A binder for this site on the BolA-like protein from Rhynchospora has to satisfy two kinds of surface at once. One is a helix that shows leucines beside a histidine, an arginine and an asparagine. The other is a loop running into a strand, where greasy side chains lie next to backbone groups that can form hydrogen bonds. Purely oily loops would neglect the polar groups and the positive charge, while purely polar loops would leave the greasy patches uncovered. Every structure and every outcome described here was computed; none was measured in an assay.

Target, BolA-like protein: MGVTKEEVETTLTSALKPTHLEVIDTSGGCGASFEVEIVSEQFEGKRLLERHRLVNTALAEQMKQIHALSIKKALTPAQWKPEDKPQE
Starting binder, a nanobody: QVQLVETGGGLVQTGGSLRLSCKASGRTDSLWAMGWFRQAPGKERDFVAKIDLILDTTTYADSVKGRFTISRDNASNMVYLLMNNLKPEDTAVYYCAATETWHRDGLKESDYKYWGQGTQVTVSS

A model of the two together, with the target as the first chain:
């Protein structure tokens, strides 16, 4: 039994309090691979590598069970523009 | 787009040492890992070592543990492979590899998206 999309969402929400969060299970619902797009004020003043470390730290338990993780965006709210949002 | 360029290959006697370098350029700020693979004539490309650029952890193939060291320079986007106590069996083309996706194992050729052109290492008896 793999990690659920909802578990990833709940964990990241609690840890990073994002203003935008998108989690996609790229393993067809098996919970083996995920893509993450996250916008959080907690990324302010941090380089991209440090932002990725915050996500990795928040998901430390889940990362023991999943096979792959891709962070598509790790932005501050100031960097997050309406035209960058997915439509629909 | 990430480009990788290897340097430091050459001819060395058994017991000798070499240091390979890999320069990453382009959009390198999204890379999770960089590593080294090698391919001897007539063989498949085999894993040698990797470094996780987020966690700063290293992983080595059993055949090189204790002899090879992978390291990085954050400021220059350089990854190094220090190869000590070289043996004729280490003769191969060495390839630098990189990926934007974190993989738990990261030991397979298919786990890496970007590749250098390779540098020849020849260890003589």
């Amino acid at each position: 039994m793999g990690v659920t999309k909802e578990e990833v969402e709940t964990t990241l929400t609690s840890a990073l309090k994002p203003t935008h969060l998108e989690v996609i299970d790229t393993s067809g619902g098996c919970g083996a691979s995920f893509e993450v797009e996250i916008v959080s004020e907690q990324f302010e003043g941090k380089r991209l590598l440090e932002r990725h470390r915050l996500v990795n730290t928040a998901l430390a338990e889940q990362m023991k069970q999943i096979h792959a993780l891709s962070i598509k965006k790790a932005l501050t709210p100031a960097q997050w523009k309406p035209e960058d949002k997915p439509q629909e | 787009q990430v480009q990788l360029v290897e340097t430091g290959g050459g001819l060395v006697q058994t017991g000798g040492s070499l240091r390979l370098s890999c320069k990453a350029s382009g959009r390198t700020d999204s890379l999770w890992a960089m590593g080294w693979f090698r391919q001897a004539p007539g063989k498949e490309r085999d894993f040698v070592a990797k470094i996780d650029l987020i966690l700063d952890t290293t992983t080595y193939a059993d055949s090189v543990k204790g002899r090879f060291t992978i390291s990085r320079d954050n400021a220059s986007n350089m990854v190094y492979l220090l190869m000590n106590n070289l043996k004729p069996e280490d003769t191969a083309v060495y390839y630098c590899a990189a990926t934007e996706t974190w993989h738990r194992d990261g030991l397979k050729e298919s786990d890496y998206k970007y590749w250098g052109q390779g540098t020849q290492v020849t260890v003589s008896s």

Residues are numbered sequentially along each chain, not by an antibody scheme. On the target, L48, L49, H52, R53 and N56 lie on the helix, M63 to Q65 on another helical stretch, I66 and H67 in the loop, and A68 to S70 in the strand. In the starting model, CDR1 of the nanobody placed W32 against the target's L69 and I71. CDR2 placed I54 over L49, H52, R53 and N56, with a backbone hydrogen bond to R53. CDR3 supplied W102, which covered M63, I66, H67, A68 and L69 and paired backbone to backbone with L69. Its neighbor R104 paired with H67 in the same way, packed on it, and used its side chain to hydrogen-bond the backbone of I66. This was the first baseline.

The first design carried one mutation in CDR2, I54L. Predicted affinity stayed about the same, so the baseline was kept. In the model, L54 touched only the target's R53, losing L49, H52, N56 and the backbone hydrogen bond, while the binder's W32 picked up H52. Leucine and isoleucine are equally greasy and equal in size, which may be why the exchange cost so little.

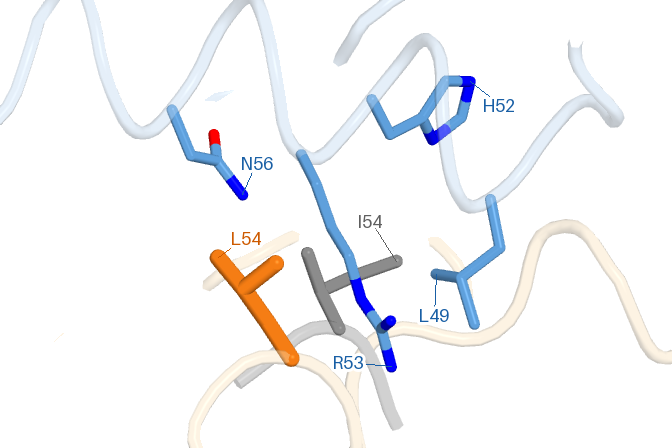
I54L, with the old side chain in gray, the new one in orange, and the target's L49, H52, R53 and N56 in blue. Each close-up shows one of several predicted models, with close polar atoms joined by dashes; only those that persist from model to model count as bonds in the text.

The next design combined S30R in CDR1, I54R and L55I in CDR2, and R104L in CDR3. It was predicted to weaken binding, and the baseline stayed. The model did not settle on a reliable pose, so no new contacts can be read. In the baseline, S30 and L55 only grazed the target's L48 and N56, whereas I54 and R104 were central. Leucine's side chain cannot form hydrogen bonds, so R104L probably gave up the bond to I66's backbone, though the four mutations cannot be separated.

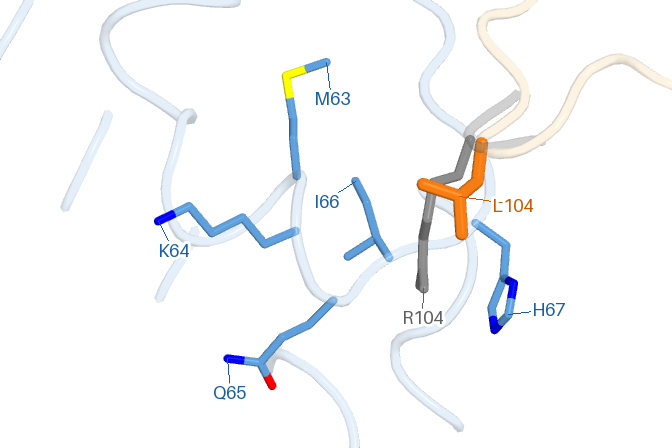
R104L laid onto the earlier design's pose, with the target's M63, K64, Q65, I66 and H67.

W32V was then tried alone in CDR1. It was predicted to strengthen binding by a large margin and became the new baseline. The contacts do not explain this gain: V32 merely grazed H52, and packing on L69 and I71 disappeared. I54 also let go of L49, and W102 of I66 and H67, while the backbone of the binder's L53 gained a hydrogen bond to the target's R53. One possible reading is that the bulky tryptophan fitted poorly here and a small greasy residue was easier to accommodate.

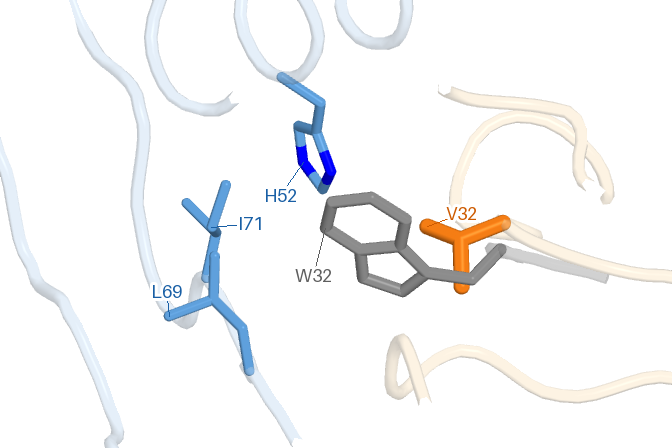
W32V, with the target's H52, L69 and I71.

On this baseline, a design brought together S30F and V32F in CDR1, L55T in CDR2 and H103L in CDR3. Predicted affinity dropped sharply, and the mutations were not kept. Before the change, S30 and V32 made slight contact with L48 and H52, L55 had no lasting contact, and H103 packed on A68. No dependable arrangement emerged afterward. Phenylalanine is much larger than serine or valine, so crowding in CDR1 is a possible cause, but nothing here isolates it.

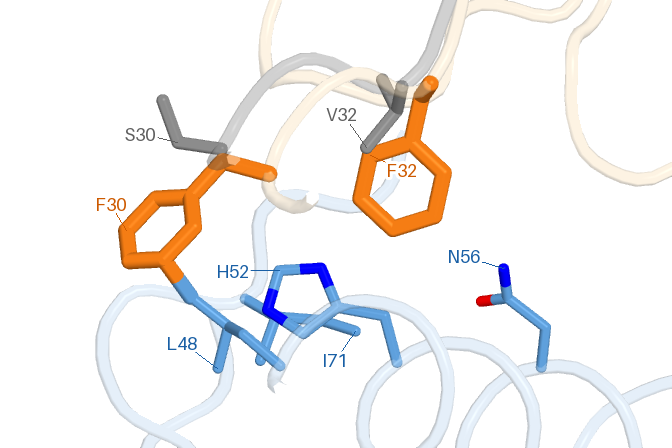
V32F and S30F, with the target's L48, H52, N56 and I71.

Another design carried D29Y in CDR1, I54R in CDR2, and W102Y and R104Y in CDR3. It was predicted to weaken binding greatly, leaving the baseline in place. Here D29 had brushed L48 and L49, and I54 had covered H52, R53 and N56. W102 had packed on M63 and A68, while R104's side chain had reached the backbone of K64, Q65 and I66 and also bonded to H67. The modelled complex became too uncertain to show what replaced these contacts. I54R would bring a positive charge toward the target's own R53, a likely source of repulsion, but it was one change among four.

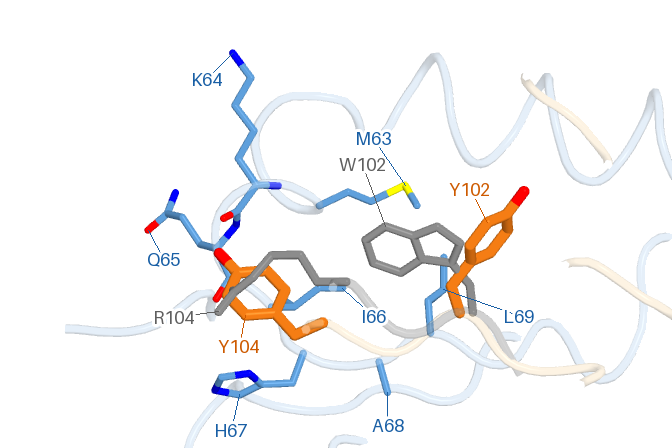
R104Y and W102Y laid onto the earlier design's pose, with the target's M63, K64, Q65, I66, H67, A68 and L69.

D29N and V32P in CDR1 were next combined with I54V and L55E in CDR2. The combination was predicted to weaken binding, so the baseline held. N29 did pack on L48, but P32 lost its light touch on H52, and E55 found no steady partner. V54 kept only N56, without H52, R53 or the backbone hydrogen bond, and R104 lost its bond to Q65's backbone. The thinner contact with the helix plausibly contributed, without showing which mutation was to blame.

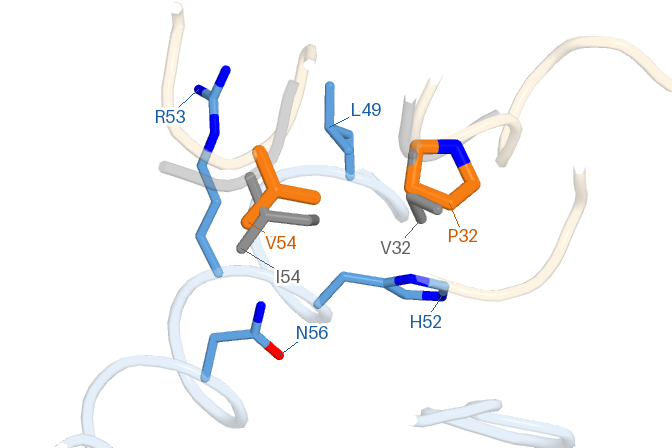
I54V and V32P, with the target's L49, H52, R53 and N56.

The following design held three CDR1 mutations, D29I, S30T and L31V, plus T101G in CDR3. Predicted affinity decreased by a large margin, and the baseline did not change. The three CDR1 residues had each made only passing contact with L48 or L49, whereas T101 had packed on S70 in the strand. The new interface could not be modelled with confidence. Glycine has no side chain to rest on S70, which may be part of the loss.

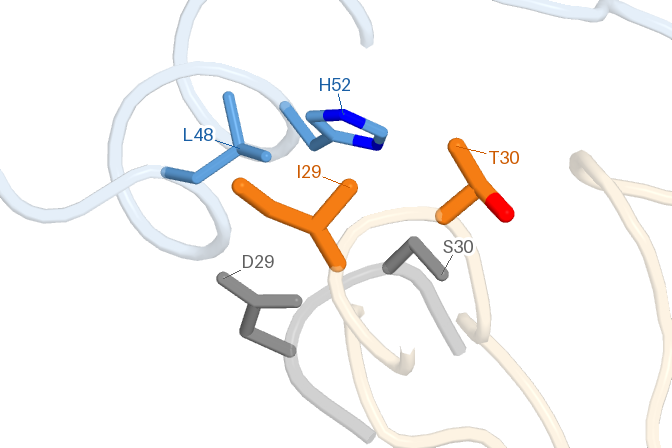
D29I and S30T, with the target's L48 and H52.

A further design joined S30F in CDR1, D56Q in CDR2, and W102I and H103S in CDR3. It was predicted to weaken binding severely and was set aside. In the baseline, D56 formed a salt bridge with the target's R53, W102 covered M63 and A68, and H103 packed on A68. The prediction gave no trustworthy pose for their replacements. Glutamine is neutral, so D56Q would have removed the salt bridge, probably at some cost, but its share cannot be told from the others.

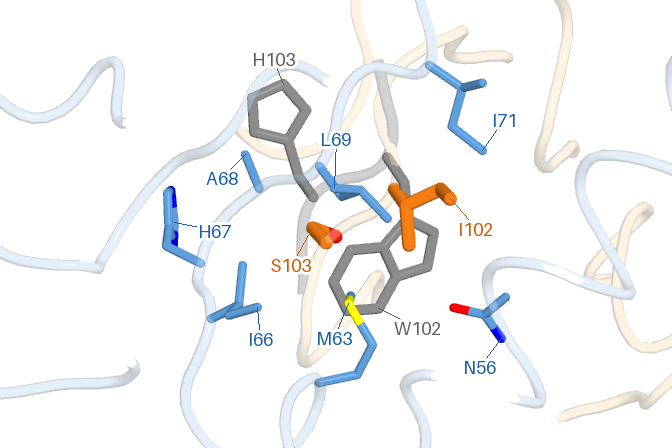
W102I and H103S, with the target's N56, M63, I66, H67, A68, L69 and I71.

L55W was a single mutation in CDR2. Predicted affinity increased, and this design became the baseline. L55 had made no lasting contact, whereas W55 packed on the target's R53. Two other contacts went: the hydrogen bond from L53's backbone to R53, and I54's packing on N56. A broad aromatic side chain can sit favorably against a positively charged arginine, which probably outweighed those losses.

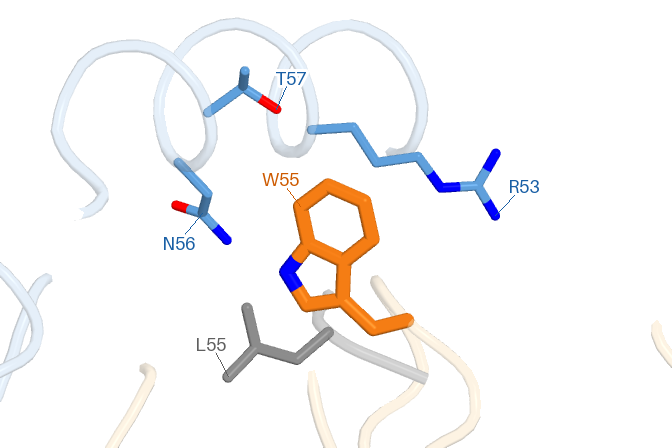
L55W, with the target's R53, N56 and T57.

With tryptophan now at 55, a design tested W55T in CDR2 together with H103G, R104G and G106L in CDR3. It was predicted to weaken binding drastically, so the baseline remained. W55 had covered R53, H103 had packed on A68, and R104 had held the loop through its hydrogen bonds, while G106 had no steady contact. No clear binding pose came out of the model. The two glycines would strip away the side chains that made those CDR3 contacts, a likely but unisolated cause.

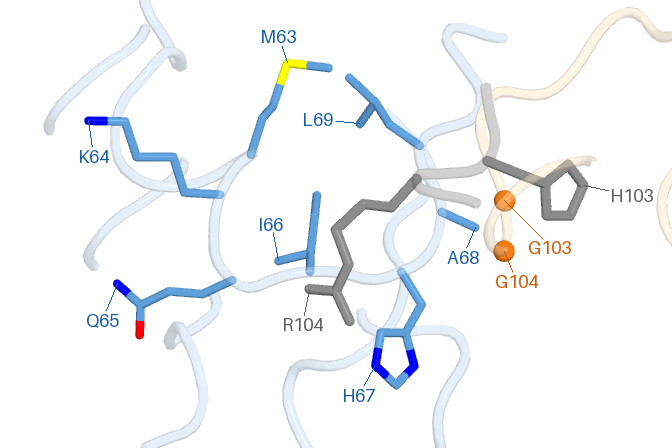
R104G and H103G laid onto the earlier design's pose, with the target's M63, K64, Q65, I66, H67, A68 and L69.

L31M in CDR1, L53K and I54Y in CDR2, and W102I in CDR3 came together in another design. Predicted affinity fell steeply, and none of the four was carried forward. L31 and L53 had only skimmed L49, but I54 had packed on H52 and R53, and W102 on M63, I66, A68 and L69. The model again left the new contacts unresolved. Isoleucine is smaller than tryptophan and not aromatic, so it probably covers that greasy patch less well.

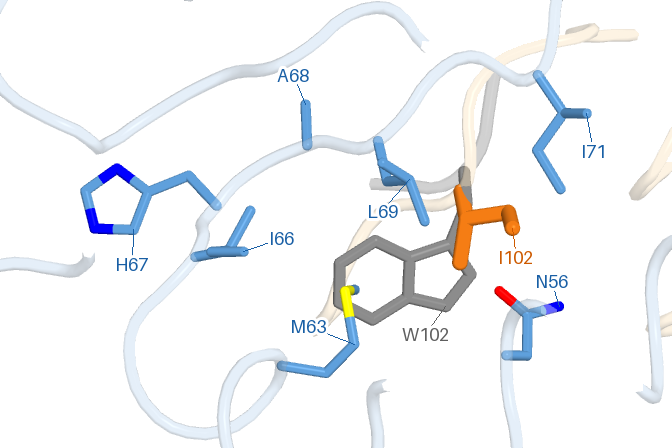
W102I, with the target's N56, M63, I66, H67, A68, L69 and I71.

Next came D29L in CDR1, L53S and I54N in CDR2, and W102Y in CDR3. This design was predicted to weaken binding by a wide margin, and the baseline was retained. Its contacts were visible. Y102 kept the backbone pairing with L69 and gained a hydrogen bond to H52, but lost M63, I66 and A68. N54 only grazed R53 and N56, V32 left H52, and R104 lost its bonds to the backbone of Q65 and I66. S53 packed on L49, and T101 on A68. Asparagine is more polar than isoleucine, which may have suited the CDR2 contact poorly, though the other changes also count.

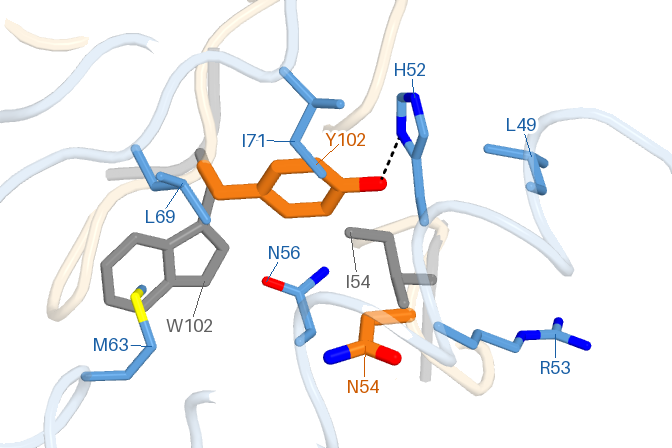
W102Y and I54N, with the target's L49, H52, R53, N56, M63, L69 and I71.

W55E was tested alone in CDR2. It was predicted to weaken binding, so W55 stayed in the baseline. E55 did form a salt bridge with the target's R53, but the packing from W55 was gone, and V32 no longer packed on H52. The opposite charge apparently did not make up for the tryptophan's larger surface.

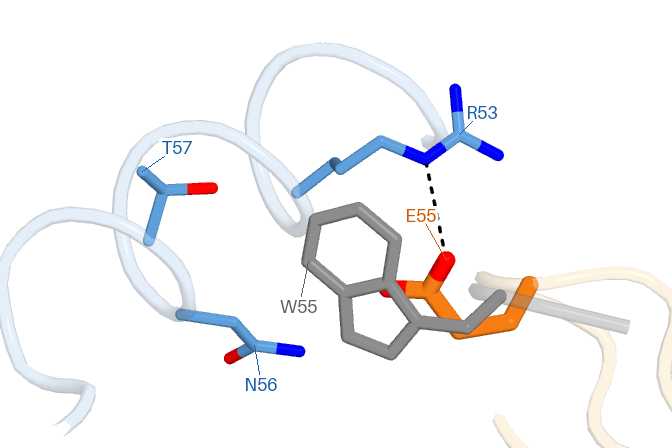
W55E, with the target's R53, N56 and T57.

The same W55E then appeared with V32W in CDR1 and H103F and L107A in CDR3. Predicted affinity decreased greatly, and the baseline was unchanged. E55 again made its salt bridge, and F103 packed on both H67 and A68, but W32 found no steady contact where V32 had touched H52. Position 107 had no lasting contact before or after. Since W55E alone had caused a smaller predicted loss, the other mutations probably added to it, in proportions that remain unknown.

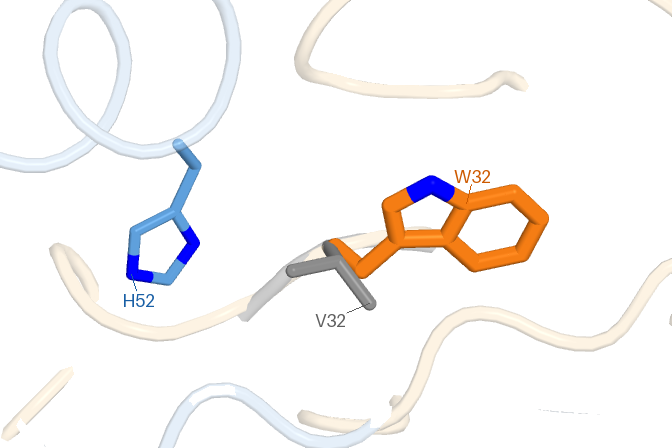
V32W, with the target's H52.

One design paired L53R and W55T in CDR2 with H103L and L107T in CDR3. It was predicted to weaken binding strongly and was not adopted. The binder's R53 made a backbone hydrogen bond to the target's R53, and L103 still packed on A68 as H103 had. T55, however, lost contact with the target's R53, and I54 came away from H52. Position 107 stayed without steady contact. Threonine is much smaller than tryptophan, so lost coverage at 55 is a reasonable partial explanation.

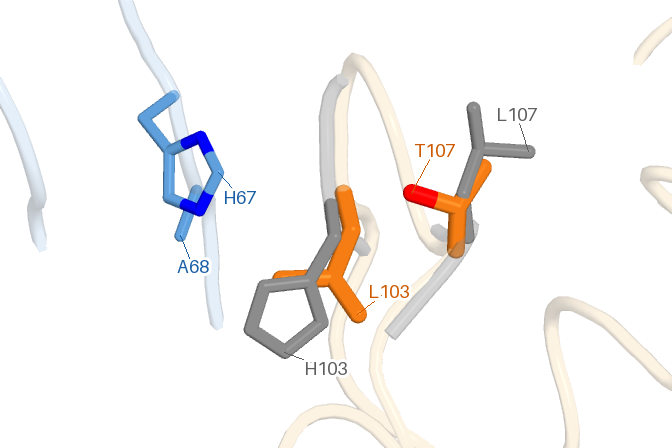
H103L and L107T, with the target's H67 and A68.

D29V in CDR1, I54V in CDR2, and D105G and L107E in CDR3 were combined in the next design. It was predicted to strengthen binding and replaced the baseline. V29 packed on L48, which D29 had only grazed. V54 kept every contact of I54: H52, R53 and the backbone hydrogen bond. W102 also gained H67, while positions 105 and 107 made no steady contact. A greasy valine suits L48 better than a charged aspartate does, which may have helped, but the gain belongs to the set of four.

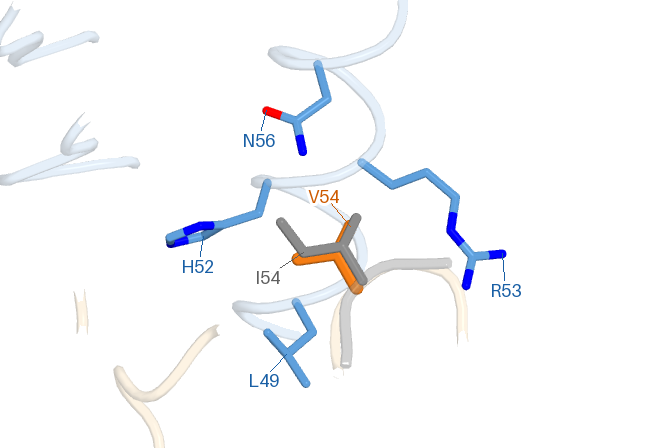
I54V, with the target's L49, H52, R53 and N56.

That design was the best overall, with predicted affinity far above the starting binder's and a confidently modelled interface. It differs from the start by D29V, W32V, I54V, L55W, D105G and L107E.

Final binder: QVQLVETGGGLVQTGGSLRLSCKASGRTVSLVAMGWFRQAPGKERDFVAKIDLVWDTTTYADSVKGRFTISRDNASNMVYLLMNNLKPEDTAVYYCAATETWHRGGEKESDYKYWGQGTQVTVSS

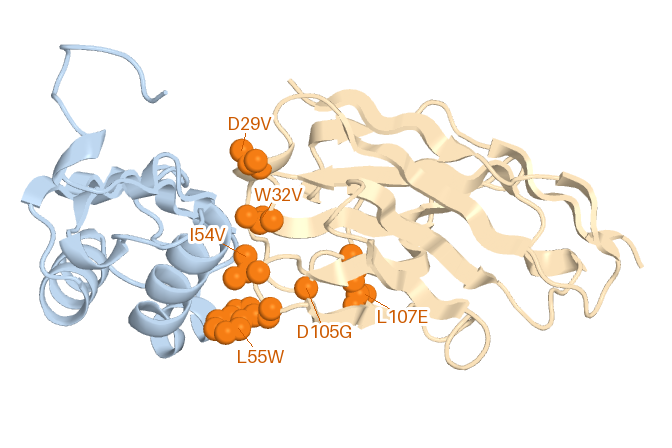
The whole final complex, with the target in pale blue, the binder in pale orange, and the side chains that differ from the start as orange spheres.

For this target, the predictions favor a broad aromatic residue at each end of the interface. The clearest evidence is at binder position 55, where tryptophan over the target's R53 beat leucine and glutamate in single changes. At 102, tryptophan covers the greasy patch from M63 to L69; tyrosine and isoleucine appeared only in losing combinations. At 104, the predictions favor arginine, whose side chain bonds to the loop's backbone; leucine, tyrosine and glycine all came in losing groups.

Size matters in CDR1. At 32, valine clearly beat tryptophan when changed alone, even though the contacts do not say why. At 54, a medium-sized greasy side chain seems to suit H52 and R53: isoleucine and leucine ranked about equal, and valine was part of both a losing and a winning set. Arginine, tyrosine and asparagine there appeared only in losing sets, and arginine also risks repelling the target's R53.

Smaller supports look worth keeping: T101 against S70, H103 against A68, and D56 in its salt bridge with R53, although no single change tested them. Valine at 29 is promising beside L48 but unproven, since isoleucine and leucine there came in losing groups. The roles of G105 and E107 remain open. What to avoid, on these predictions, is trading W55's coverage for charge alone, putting bulk at 32, or stripping the side chains from CDR3.